Student: The target is a Stage 0 sporulation protein A homolog from Clostridia. Its mostly helical site mixes greasy side chains with charged ones, so how does a binder cover the first kind without stranding the second? The target sequence is: MYCIAILTDQKQEGQNCAEYIRNYCTEKKIFPLIEIYQDQEQFFEWTRKTVPAVVLLALPGVSGLNAAEHLRSLYPKCGIIWCSDLDFSLHAFRMRIEYFFMKPMEEQKIKEGLSIWFERSKVI

The starting antibody Fv is: VH: QVQLVQSGAEVKKPGSSVKVSCKASGYTFDLYFDHWVRQAPGQGLEWIGVILADVGFTAYNQKFKGRATITADKSTSTAYMELSSLRSEDTAVYYCARFEFDDEEKSWGTVVWGQGTLVTVSS VL: QIQLTQSPSSLSASVGDRVTITCSASSSVFNVYWYQQKPGKAPKAWIYKTSNLESGVPSRFSGSGSGTDYTLTISSLQPEDFATYYCQQFNFDPATFGGGTKVEIK

Modelled complex:
Amino acid sequence: MYCIAILTDQKQEGQNCAEYIRNYCTEKKIFPLIEIYQDQEQFFEWTRKTVPAVVLLALPGVSGLNAAEHLRSLYPKCGIIWCSDLDFSLHAFRMRIEYFFMKPMEEQKIKEGLSIWFERSKVI
Amino acid sequence: QVQLVQSGAEVKKPGSSVKVSCKASGYTFDLYFDHWVRQAPGQGLEWIGVILADVGFTAYNQKFKGRATITADKSTSTAYMELSSLRSEDTAVYYCARFEFDDEEKSWGTVVWGQGTLVTVSS
Amino acid sequence: QIQLTQSPSSLSASVGDRVTITCSASSSVFNVYWYQQKPGKAPKAWIYKTSNLESGVPSRFSGSGSGTDYTLTISSLQPEDFATYYCQQFNFDPATFGGGTKVEIK
């Protein structure tokens, strides 16, 4: 059973993201738990007990960058799909982030990110 | 080995502005933050703000918002901090500090400090 | 804004003593950085990301902690260790520093 977490500072964005993830998982006949967090402290405290398979990271600016770095450091096997308002594509490459894209959040981009992560984890 | 070299000491009158420069020399990475920090005589360290020039990001301590402006010129590897409407309590040593990305760790690790710039504000 | 409270604000110790400095955050952070500063000098990077010693830092120094509670420890104090030590977080805007801990010779 997969746990997929969403970390965003916007409630509606998190709900939209969850819907997009459900659409992808339904198509793939996968039944994950989906968790939405708007508070970084609550999110990281939760990860101490439950490490997600993938995090959809949509915090803006440097908050997103710092969260991505921290996730990669704590949980090397946790997938990160990073959506930002700033062009952190080079930073994502250097941190080996699975998928990076610029806002606005689009369903097709989330599906691409999830597809890349699930294909890589099956190959291992 | 990177070094941050700051511009020289300045004496300013109240109400004027100061612009401190911070030039990186030696080997430098292309992914880094430049932070600005000050220290009043006998006091601790106080964060002013940060620039991440690659992506056009700046952030400021609310105490200095409206008076501090942080910029960078990537072609000369130089960051700048300008403080306007100076007062006597702005007398301090001003530092730049660079956080560089470490490719081996895939994270931020190395911090390099400039030598400091004394700004004295007196009538 | 995350406040970092260092304790003690100053201490007097003898060469050879074990010294522990604490840094408490008002809410959880990912890690802290430690800097050493001697009078009239710029701060020096000392410990990064809680526990990693900077190049050239003696092995008698160590850092540890998580969440809200972090420490810097000197296992056997040496004359060159008398300085002020600052902790800093930069995980969340605005970046913040602790008030410093001045370590003096007894």
């Amino acid at each position: 059973m997969y746990c997929i977490a969403i970390l965003t500072d916007q409630k509606q964005e998190g709900q939209n993201c969850a819907e997009y993830i459900r659409n992808y998982c339904t198509e793939k006949k996968i039944f994950p738990l989906i968790e939405i967090y708007q508070d970084q402290e609550q999110f990281f405290e939760w990860t101490r007990k439950t490490v997600p398979a993938v995090v959809l990271l949509a915090l803006p600016g440097v908050s997103g960058l710092n969260a991505a770095e921290h996730l990669r450091s704590l949980y090397p096997k946790c997938g990160i799909i990073w959506c930002s308002d700033l062009d952190f594509s080079l930073h994502a490459f250097r941190m080996r982030i699975e998928y990076f894209f610029m806002k606005p959040m689009e369903e097709q981009k989330i599906k691409e990110g999830l597809s890349i992560w699930f294909e890589r984890s099956k190959v291992i | 080995q990177v070094q941050l070299v700051q511009s020289g000491a300045e004496v300013k009158k109240p109400g004027s502005s100061v612009k401190v420069s911070c030039k990186a020399s030696g080997y430098t990475f292309d992914l880094y933050f430049d932070h600005w920090v000050r220290q009043a005589p006998g006091q601790g360290l106080e964060w002013i703000g940060v620039i991440l020039a690659d992506v056009g990001f700046t952030a400021y301590n609310q105490k200095f918002k409206g008076r501090a402006t942080i910029t960078a010129d990537k072609s000369t590897s130089t960051a700048y901090m300008e403080l306007s409407s100076l007062r006597s309590e702005d007398t301090a040593v001003y530092y730049c500090a660079r956080f560089e990305f470490d490719d081996e760790e895939k994270s931020w690790g190395t911090v390099v400090w400039g030598q400091g710039t004394l700004v004295t504000v007196s009538s | 804004q995350i406040q970092l409270t260092q304790s003690p604000s100053s201490l007097s110790a003898s060469v050879g003593d074990r010294v522990t400095i604490t840094c408490s955050a008002s809410s959880s952070v990912f890690n802290v950085y430690w800097y050493q500063q001697k009078p009239g000098k710029a701060p020096k990077a000392w410990i990064y990301k809680t526990s990693n010693l900077e190049s050239g830092v003696p092995s008698r120094f160590s850092g540890s902690g998580s969440g809200t509670d972090y420490t810097l420890t000197i296992s056997s104090l040496q004359p060159e260790d008398f300085a002020t030590y600052y902790c800093q977080q930069f995980n969340f805007d605005p970046a913040t520093f602790g008030g410093g801990t001045k370590v003096e010779i007894k």

Tutor: Comparing mutants can suggest an answer. All structures and binding effects here come from computation, not measurement. H: and L: mark the binder's heavy and light chains, unprefixed residues are the target's, and numbering is sequential along each chain.

Student: What is the expected effect of H:Phe57Tyr/H:Lys106Arg/H:Ser107Gly on binding?

Tutor: It is expected to enhance binding, so all three mutations carry forward. H:Tyr57 rests on Val62 and Leu86 as the phenylalanine does, and H:Arg106 keeps a positive charge awkwardly close to Arg96. H:Gly107 gives up most of the serine's contact with Glu69. Glycine may let CDR-H3 bend more comfortably, but the contacts do not explain the gain.

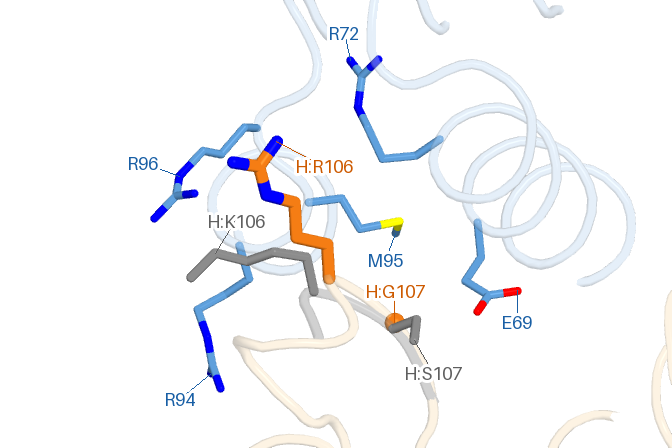
H:Lys106Arg/H:Ser107Gly near Glu69 and Arg96, with old side chains gray, new ones orange and target residues blue. Throughout, dashed lines are the polar contacts of just the one model drawn; the description keeps to bonds found in a majority of the models.

Student: Does H:Tyr57Phe/H:Arg106Pro improve binding?

Tutor: No, predicted binding is worse, and neither mutation is kept. H:Phe57 still covers Val62 and Leu86. Proline removes the like-charge pairing with Arg96 but also the packing there, and only grazes Glu69 and Arg94, while H:Phe101 gains contact with His91. Either mutation could be responsible.

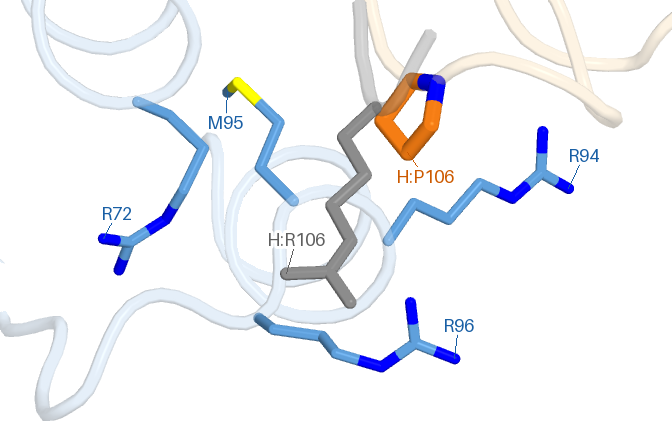
H:Arg106Pro with Arg72, Arg94, Met95 and Arg96.

Student: Would you expect H:Asp30Ile/H:Asp103Leu to destabilise the complex?

Tutor: Yes, it is predicted to be greatly destabilised. The two aspartates, in CDR-H1 and CDR-H3, both form salt bridges with Arg94. H:Ile30 merely brushes Leu90, and H:Leu103 lies against Arg94 without balancing its charge. H:Leu31 and H:Phe101 also lose their hold on that arginine, which suggests that charge pairing helps organise the surrounding packing.

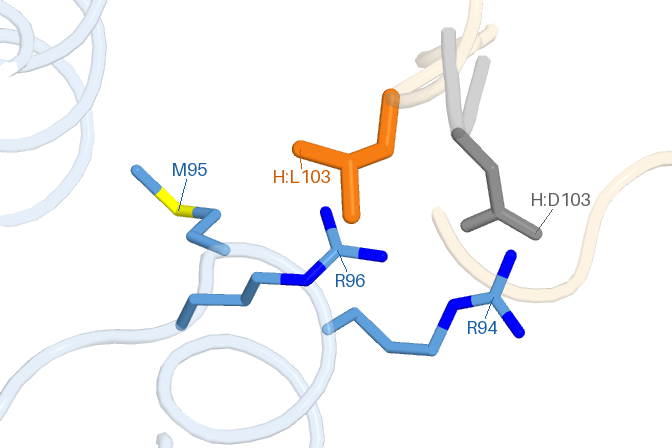
H:Asp103Leu with Arg94, Met95 and Arg96.

Student: Is H:Leu31His/H:Arg106Lys predicted to improve on the best design so far?

Tutor: No, it is a large step backward. H:Leu31 nestles against Leu90, His91 and Arg94. Histidine adds a hydrogen bond to His91 but leaves Leu90, and the H:Asp30 salt bridge disappears. H:Lys106 finds no lasting contact. The new hydrogen bond apparently cannot repay these losses.

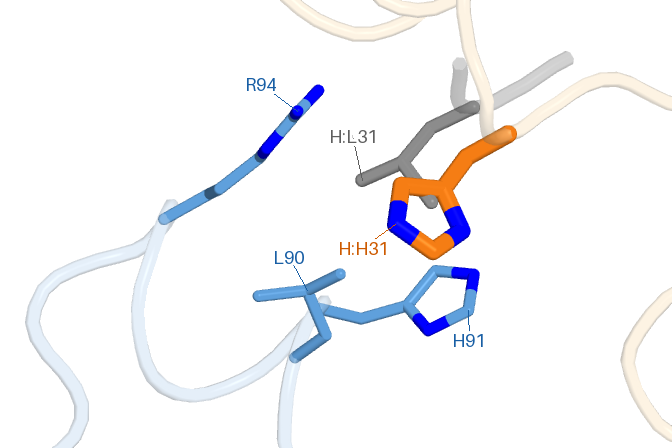
H:Leu31His with Leu90, His91 and Arg94.

Student: Weaker or stronger: the binder with H:Asp30Glu/H:Leu31Ile?

Tutor: Neither, by prediction, so the best design so far stands. Isoleucine, also aliphatic, covers the same three target residues as leucine. H:Glu30 leans on Leu90 instead of pairing with Arg94, so that particular salt bridge may be dispensable while H:Asp103 supplies the other.

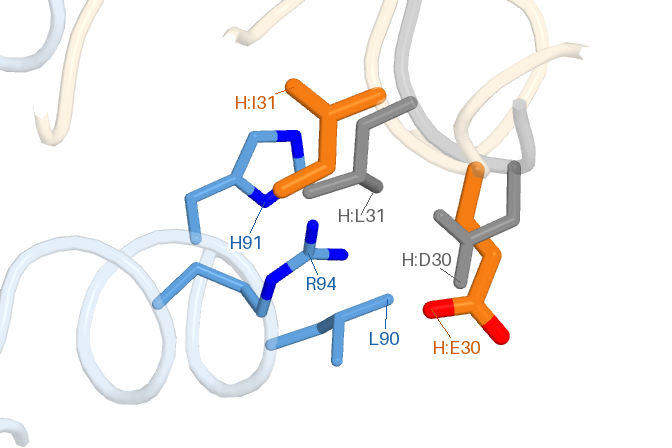
H:Asp30Glu/H:Leu31Ile with Leu90, His91 and Arg94.

Student: What effect should H:Leu31Glu/H:Phe33Ile/H:Phe101Asp have?

Tutor: It is expected to diminish binding sharply. H:Glu31 keeps the leucine's neighbours and forms a salt bridge with Arg94, but H:Asp30 and H:Asp103 lose theirs. H:Ile33 lacks the ring's contacts with Val62 and Leu65, and H:Asp101 hardly reaches Arg94, whereas phenylalanine covers both it and Met95. Extra acids seem a poor exchange for aromatic surface, and may compete for one arginine.

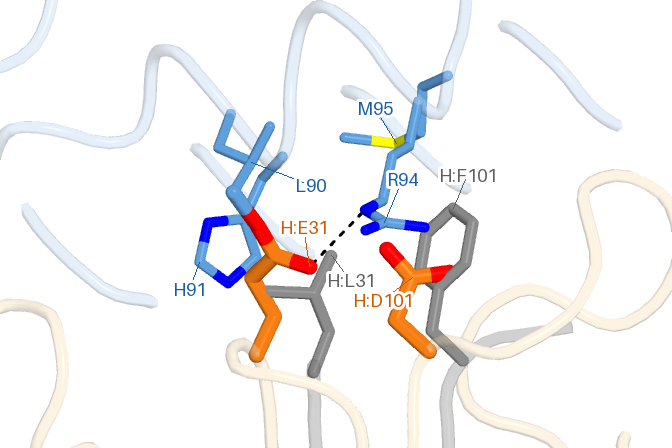
H:Leu31Glu/H:Phe101Asp with Leu90, His91, Arg94 and Met95.

Student: Does H:Arg106Pro/L:Phe90Ile improve binding?

Tutor: Yes, it is predicted to, and both mutations are kept. H:Pro106 settles on Met95 in place of the arginine's like-charge contact with Arg96, and H:Phe101 picks up His91. In CDR-L3, L:Ile90 makes a backbone hydrogen bond to Asn66, which the phenylalanine only skims. Relief of repulsion is plausible, but the same proline fares worse alongside H:Tyr57Phe, so it cannot take the credit alone.

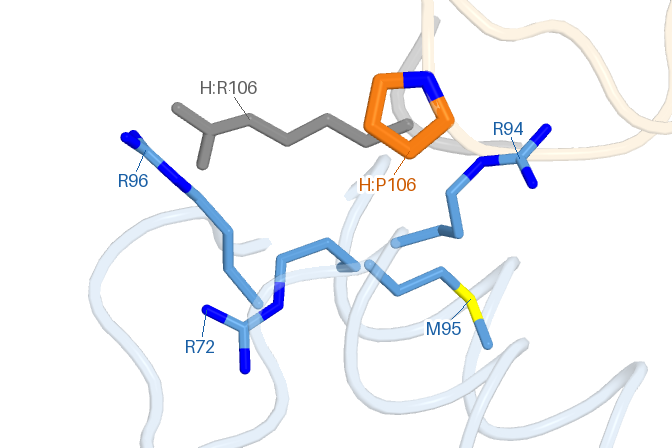
H:Arg106Pro with Arg72, Arg94, Met95 and Arg96.

Student: Would you expect H:Leu31Arg/H:Tyr57Met to destabilise the complex?

Tutor: Yes, severely, according to the prediction. No reliable pose emerges, so the new contacts are unknown. Arginine would bring positive charge to where leucine meets Arg94, and methionine removes the ring lying on Val62 and Leu86. Either could hurt.

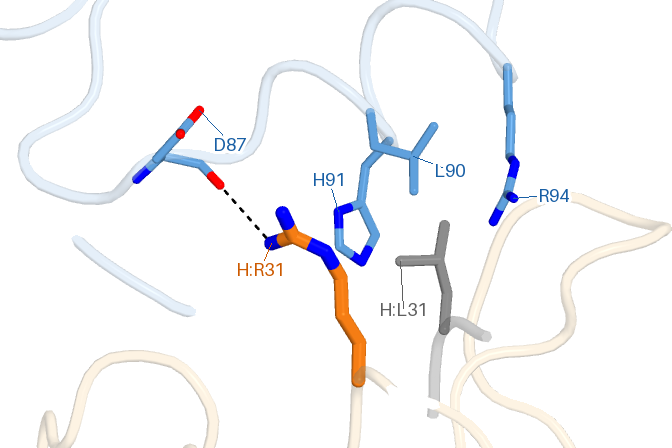
H:Leu31Arg with Asp87, Leu90, His91 and Arg94.

Student: Is H:Leu52Phe/H:Asp102Ser predicted to be an improvement?

Tutor: Yes, and it becomes the best design so far. In CDR-H2, H:Leu52 touches Phe88, whereas the larger phenylalanine reaches the hydrophobic pair Val62 and Leu65. H:Ser102 turns the aspartate's faint contact with Arg94 into a backbone hydrogen bond. Together these apparently outweigh the loss of light-chain contacts with Glu41 and Ala67.

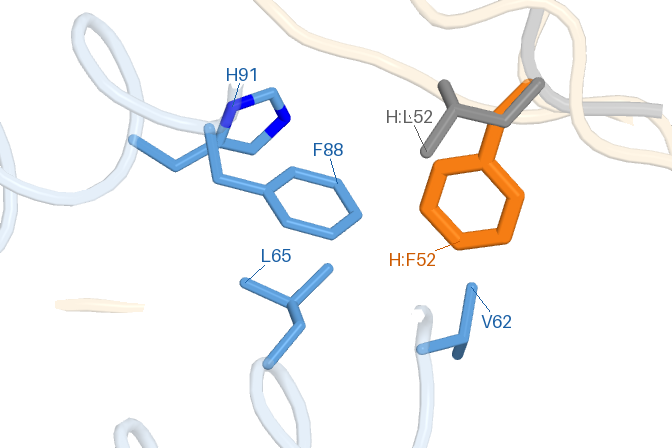
H:Leu52Phe with Val62, Leu65, Phe88 and His91.

Student: Weaker or stronger with H:Asp54Ile/H:Pro106Leu/L:Phe92Glu?

Tutor: Weaker, as modelled. H:Pro106 by now sits against Arg72 and Met95, while leucine makes only glancing contacts, and the H:Ser102 hydrogen bond goes. H:54 and L:92 scarcely meet the target before or after. The light chain gains packing on Gln40, Glu41 and Ala67, seemingly too little to compensate. Proline's rigidity may help shape CDR-H3 in this setting.

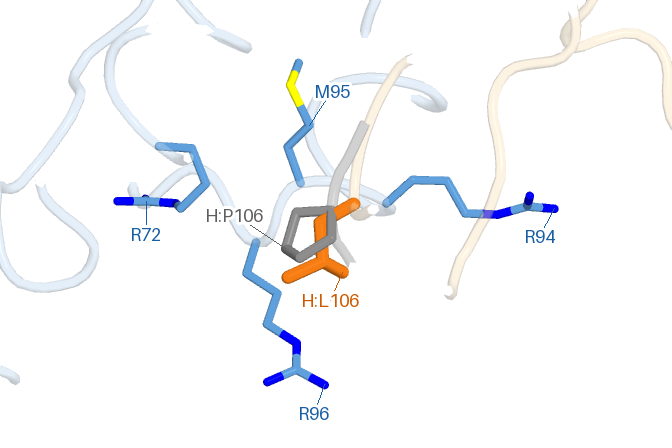
H:Pro106Leu with Arg72, Arg94, Met95 and Arg96.

Student: What is the expected effect of H:Asp30Lys/H:Asp103Asn/L:Phe92Met?

Tutor: It is expected to diminish binding greatly. Both salt bridges to Arg94 vanish: H:Asn103 offers only a hydrogen bond, and H:Lys30 brings a like charge nearby. Arg94 also loses H:Phe101 and H:Ser102, and the rings around Leu65 rearrange. L:Met92 stays peripheral, so the unpaired arginine is the likelier cause.

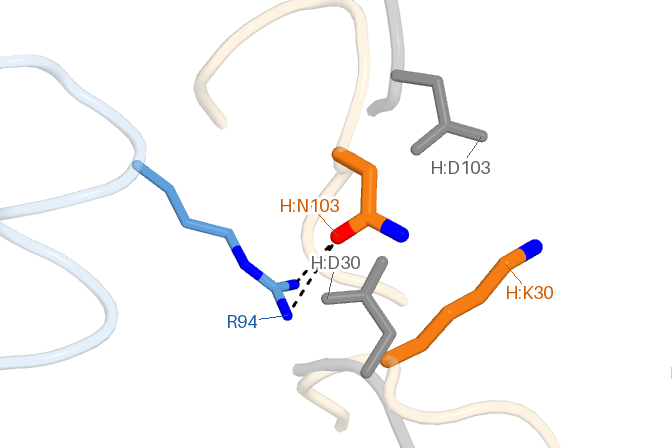
H:Asp30Lys/H:Asp103Asn with Arg94.

Student: Does H:Leu31Pro/H:Tyr57Ile/L:Phe92Glu improve binding?

Tutor: No, computed binding is far worse, and the pose is too uncertain to say why. Proline might distort CDR-H1 where leucine meets Leu90, His91 and Arg94, and isoleucine might cover Val62 and Leu86 less well than tyrosine. L:Phe92 has little contact to lose.

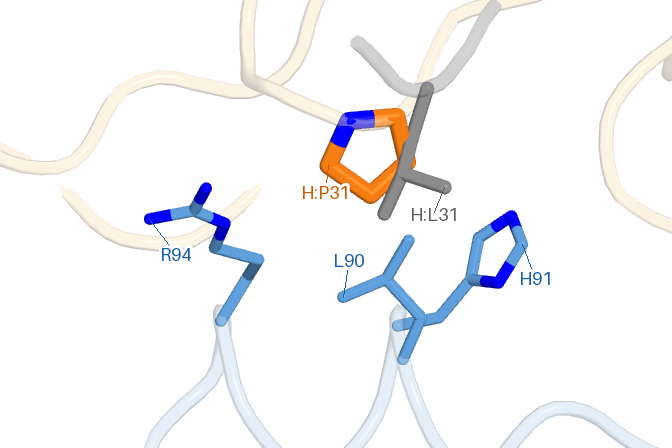
H:Leu31Pro with Leu90, His91 and Arg94.

Student: Would H:Leu31Lys/H:Phe52His/H:Ser102Asp destabilise the complex?

Tutor: Yes, a large loss of stability is predicted, again without a trustworthy pose. On chemistry alone, lysine could repel Arg94, histidine is a more polar partner for Val62 and Leu65, and restoring aspartate may forfeit the backbone hydrogen bond to Arg94.

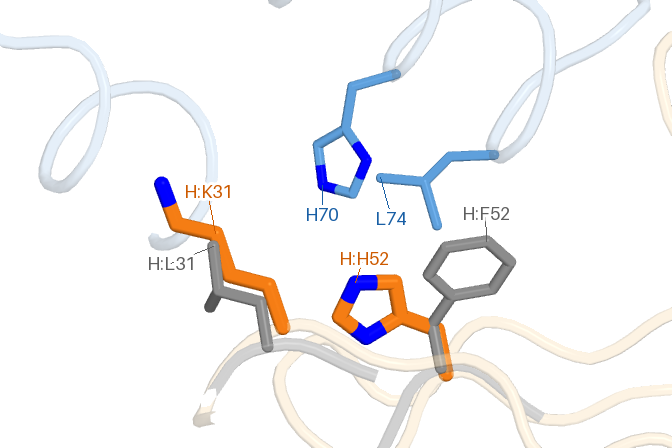
H:Leu31Lys/H:Phe52His with His70 and Leu74, the old binder laid onto the new pose.

Student: Is H:Tyr57Lys/H:Phe101Tyr/H:Pro106Gln predicted to beat the best design so far?

Tutor: No, it falls far behind. H:Lys57 keeps Leu86 but loses Val62. H:Tyr101 gains a hydrogen bond to the Arg94 backbone but leaves His91, and H:Gln106 lacks the proline's close fit on Arg72 and Met95. H:Asp54 gains a hydrogen bond to His91 as H:Ser102 loses its own. Polar contacts again seem unable to replace packing.

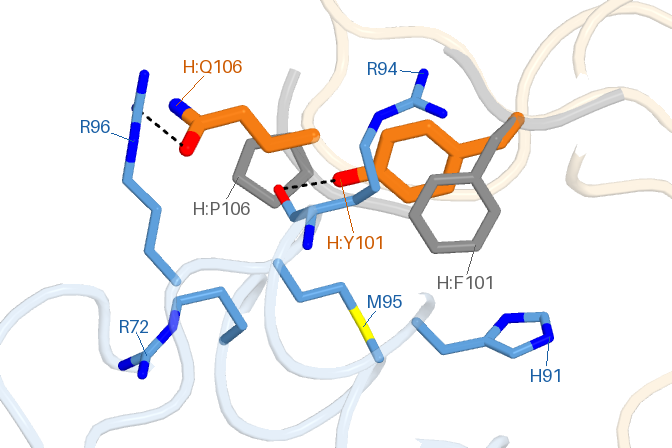
H:Phe101Tyr/H:Pro106Gln with Arg72, His91, Arg94 and Met95.

Student: Which design is best overall?

Tutor: The one carrying H:Leu52Phe/H:Phe57Tyr/H:Asp102Ser/H:Lys106Pro/H:Ser107Gly/L:Phe90Ile. It is predicted to bind far better than the start, with a confidently modelled interface. Its sequence is: VH: QVQLVQSGAEVKKPGSSVKVSCKASGYTFDLYFDHWVRQAPGQGLEWIGVIFADVGYTAYNQKFKGRATITADKSTSTAYMELSSLRSEDTAVYYCARFEFSDEEPGWGTVVWGQGTLVTVSS VL: QIQLTQSPSSLSASVGDRVTITCSASSSVFNVYWYQQKPGKAPKAWIYKTSNLESGVPSRFSGSGSGTDYTLTISSLQPEDFATYYCQQINFDPATFGGGTKVEIK

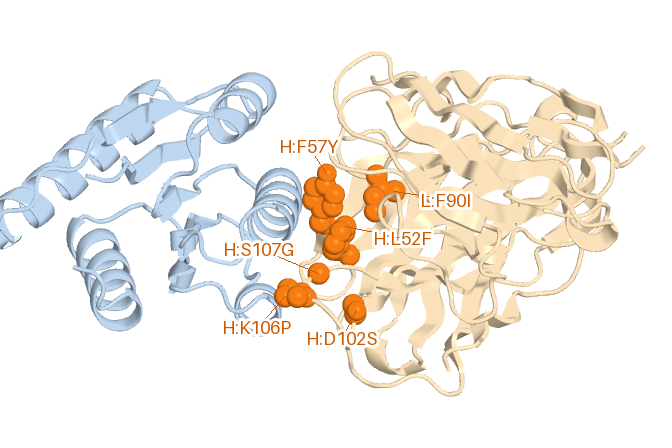
The final complex, with the target pale blue, the binder pale orange and side chains that differ from the start as orange spheres.

Student: So what does this target want from a binder?

Tutor: The predictions favor surrounding Arg94 with both acids and nonpolar surface. H:Asp103 and H:Asp30 supply the charge, with glutamate tolerated at H:30, and H:Ser102 adds a backbone hydrogen bond. Leucine or isoleucine at H:31 and phenylalanine at H:101 cover the arginine and its neighbours Leu90, His91 and Met95.

They also favor aromatic rings at H:52 and H:57 over Val62, Leu65 and Leu86, and, in this combination, a compact, uncharged proline at H:106. H:Val55 on Phe88, H:Trp108 on Leu65, L:Phe30 on Phe44, the L:Lys49 salt bridge to Glu69 and the L:Asn91 backbone bond to Asn66 complete the interface, though no mutant tests them.

The predictions disfavor removing both acids that pair with Arg94, placing a polar residue or proline at H:31, and trading well-packed rings for smaller or charged side chains. Because every mutant combines mutations, each single-position preference remains an inference.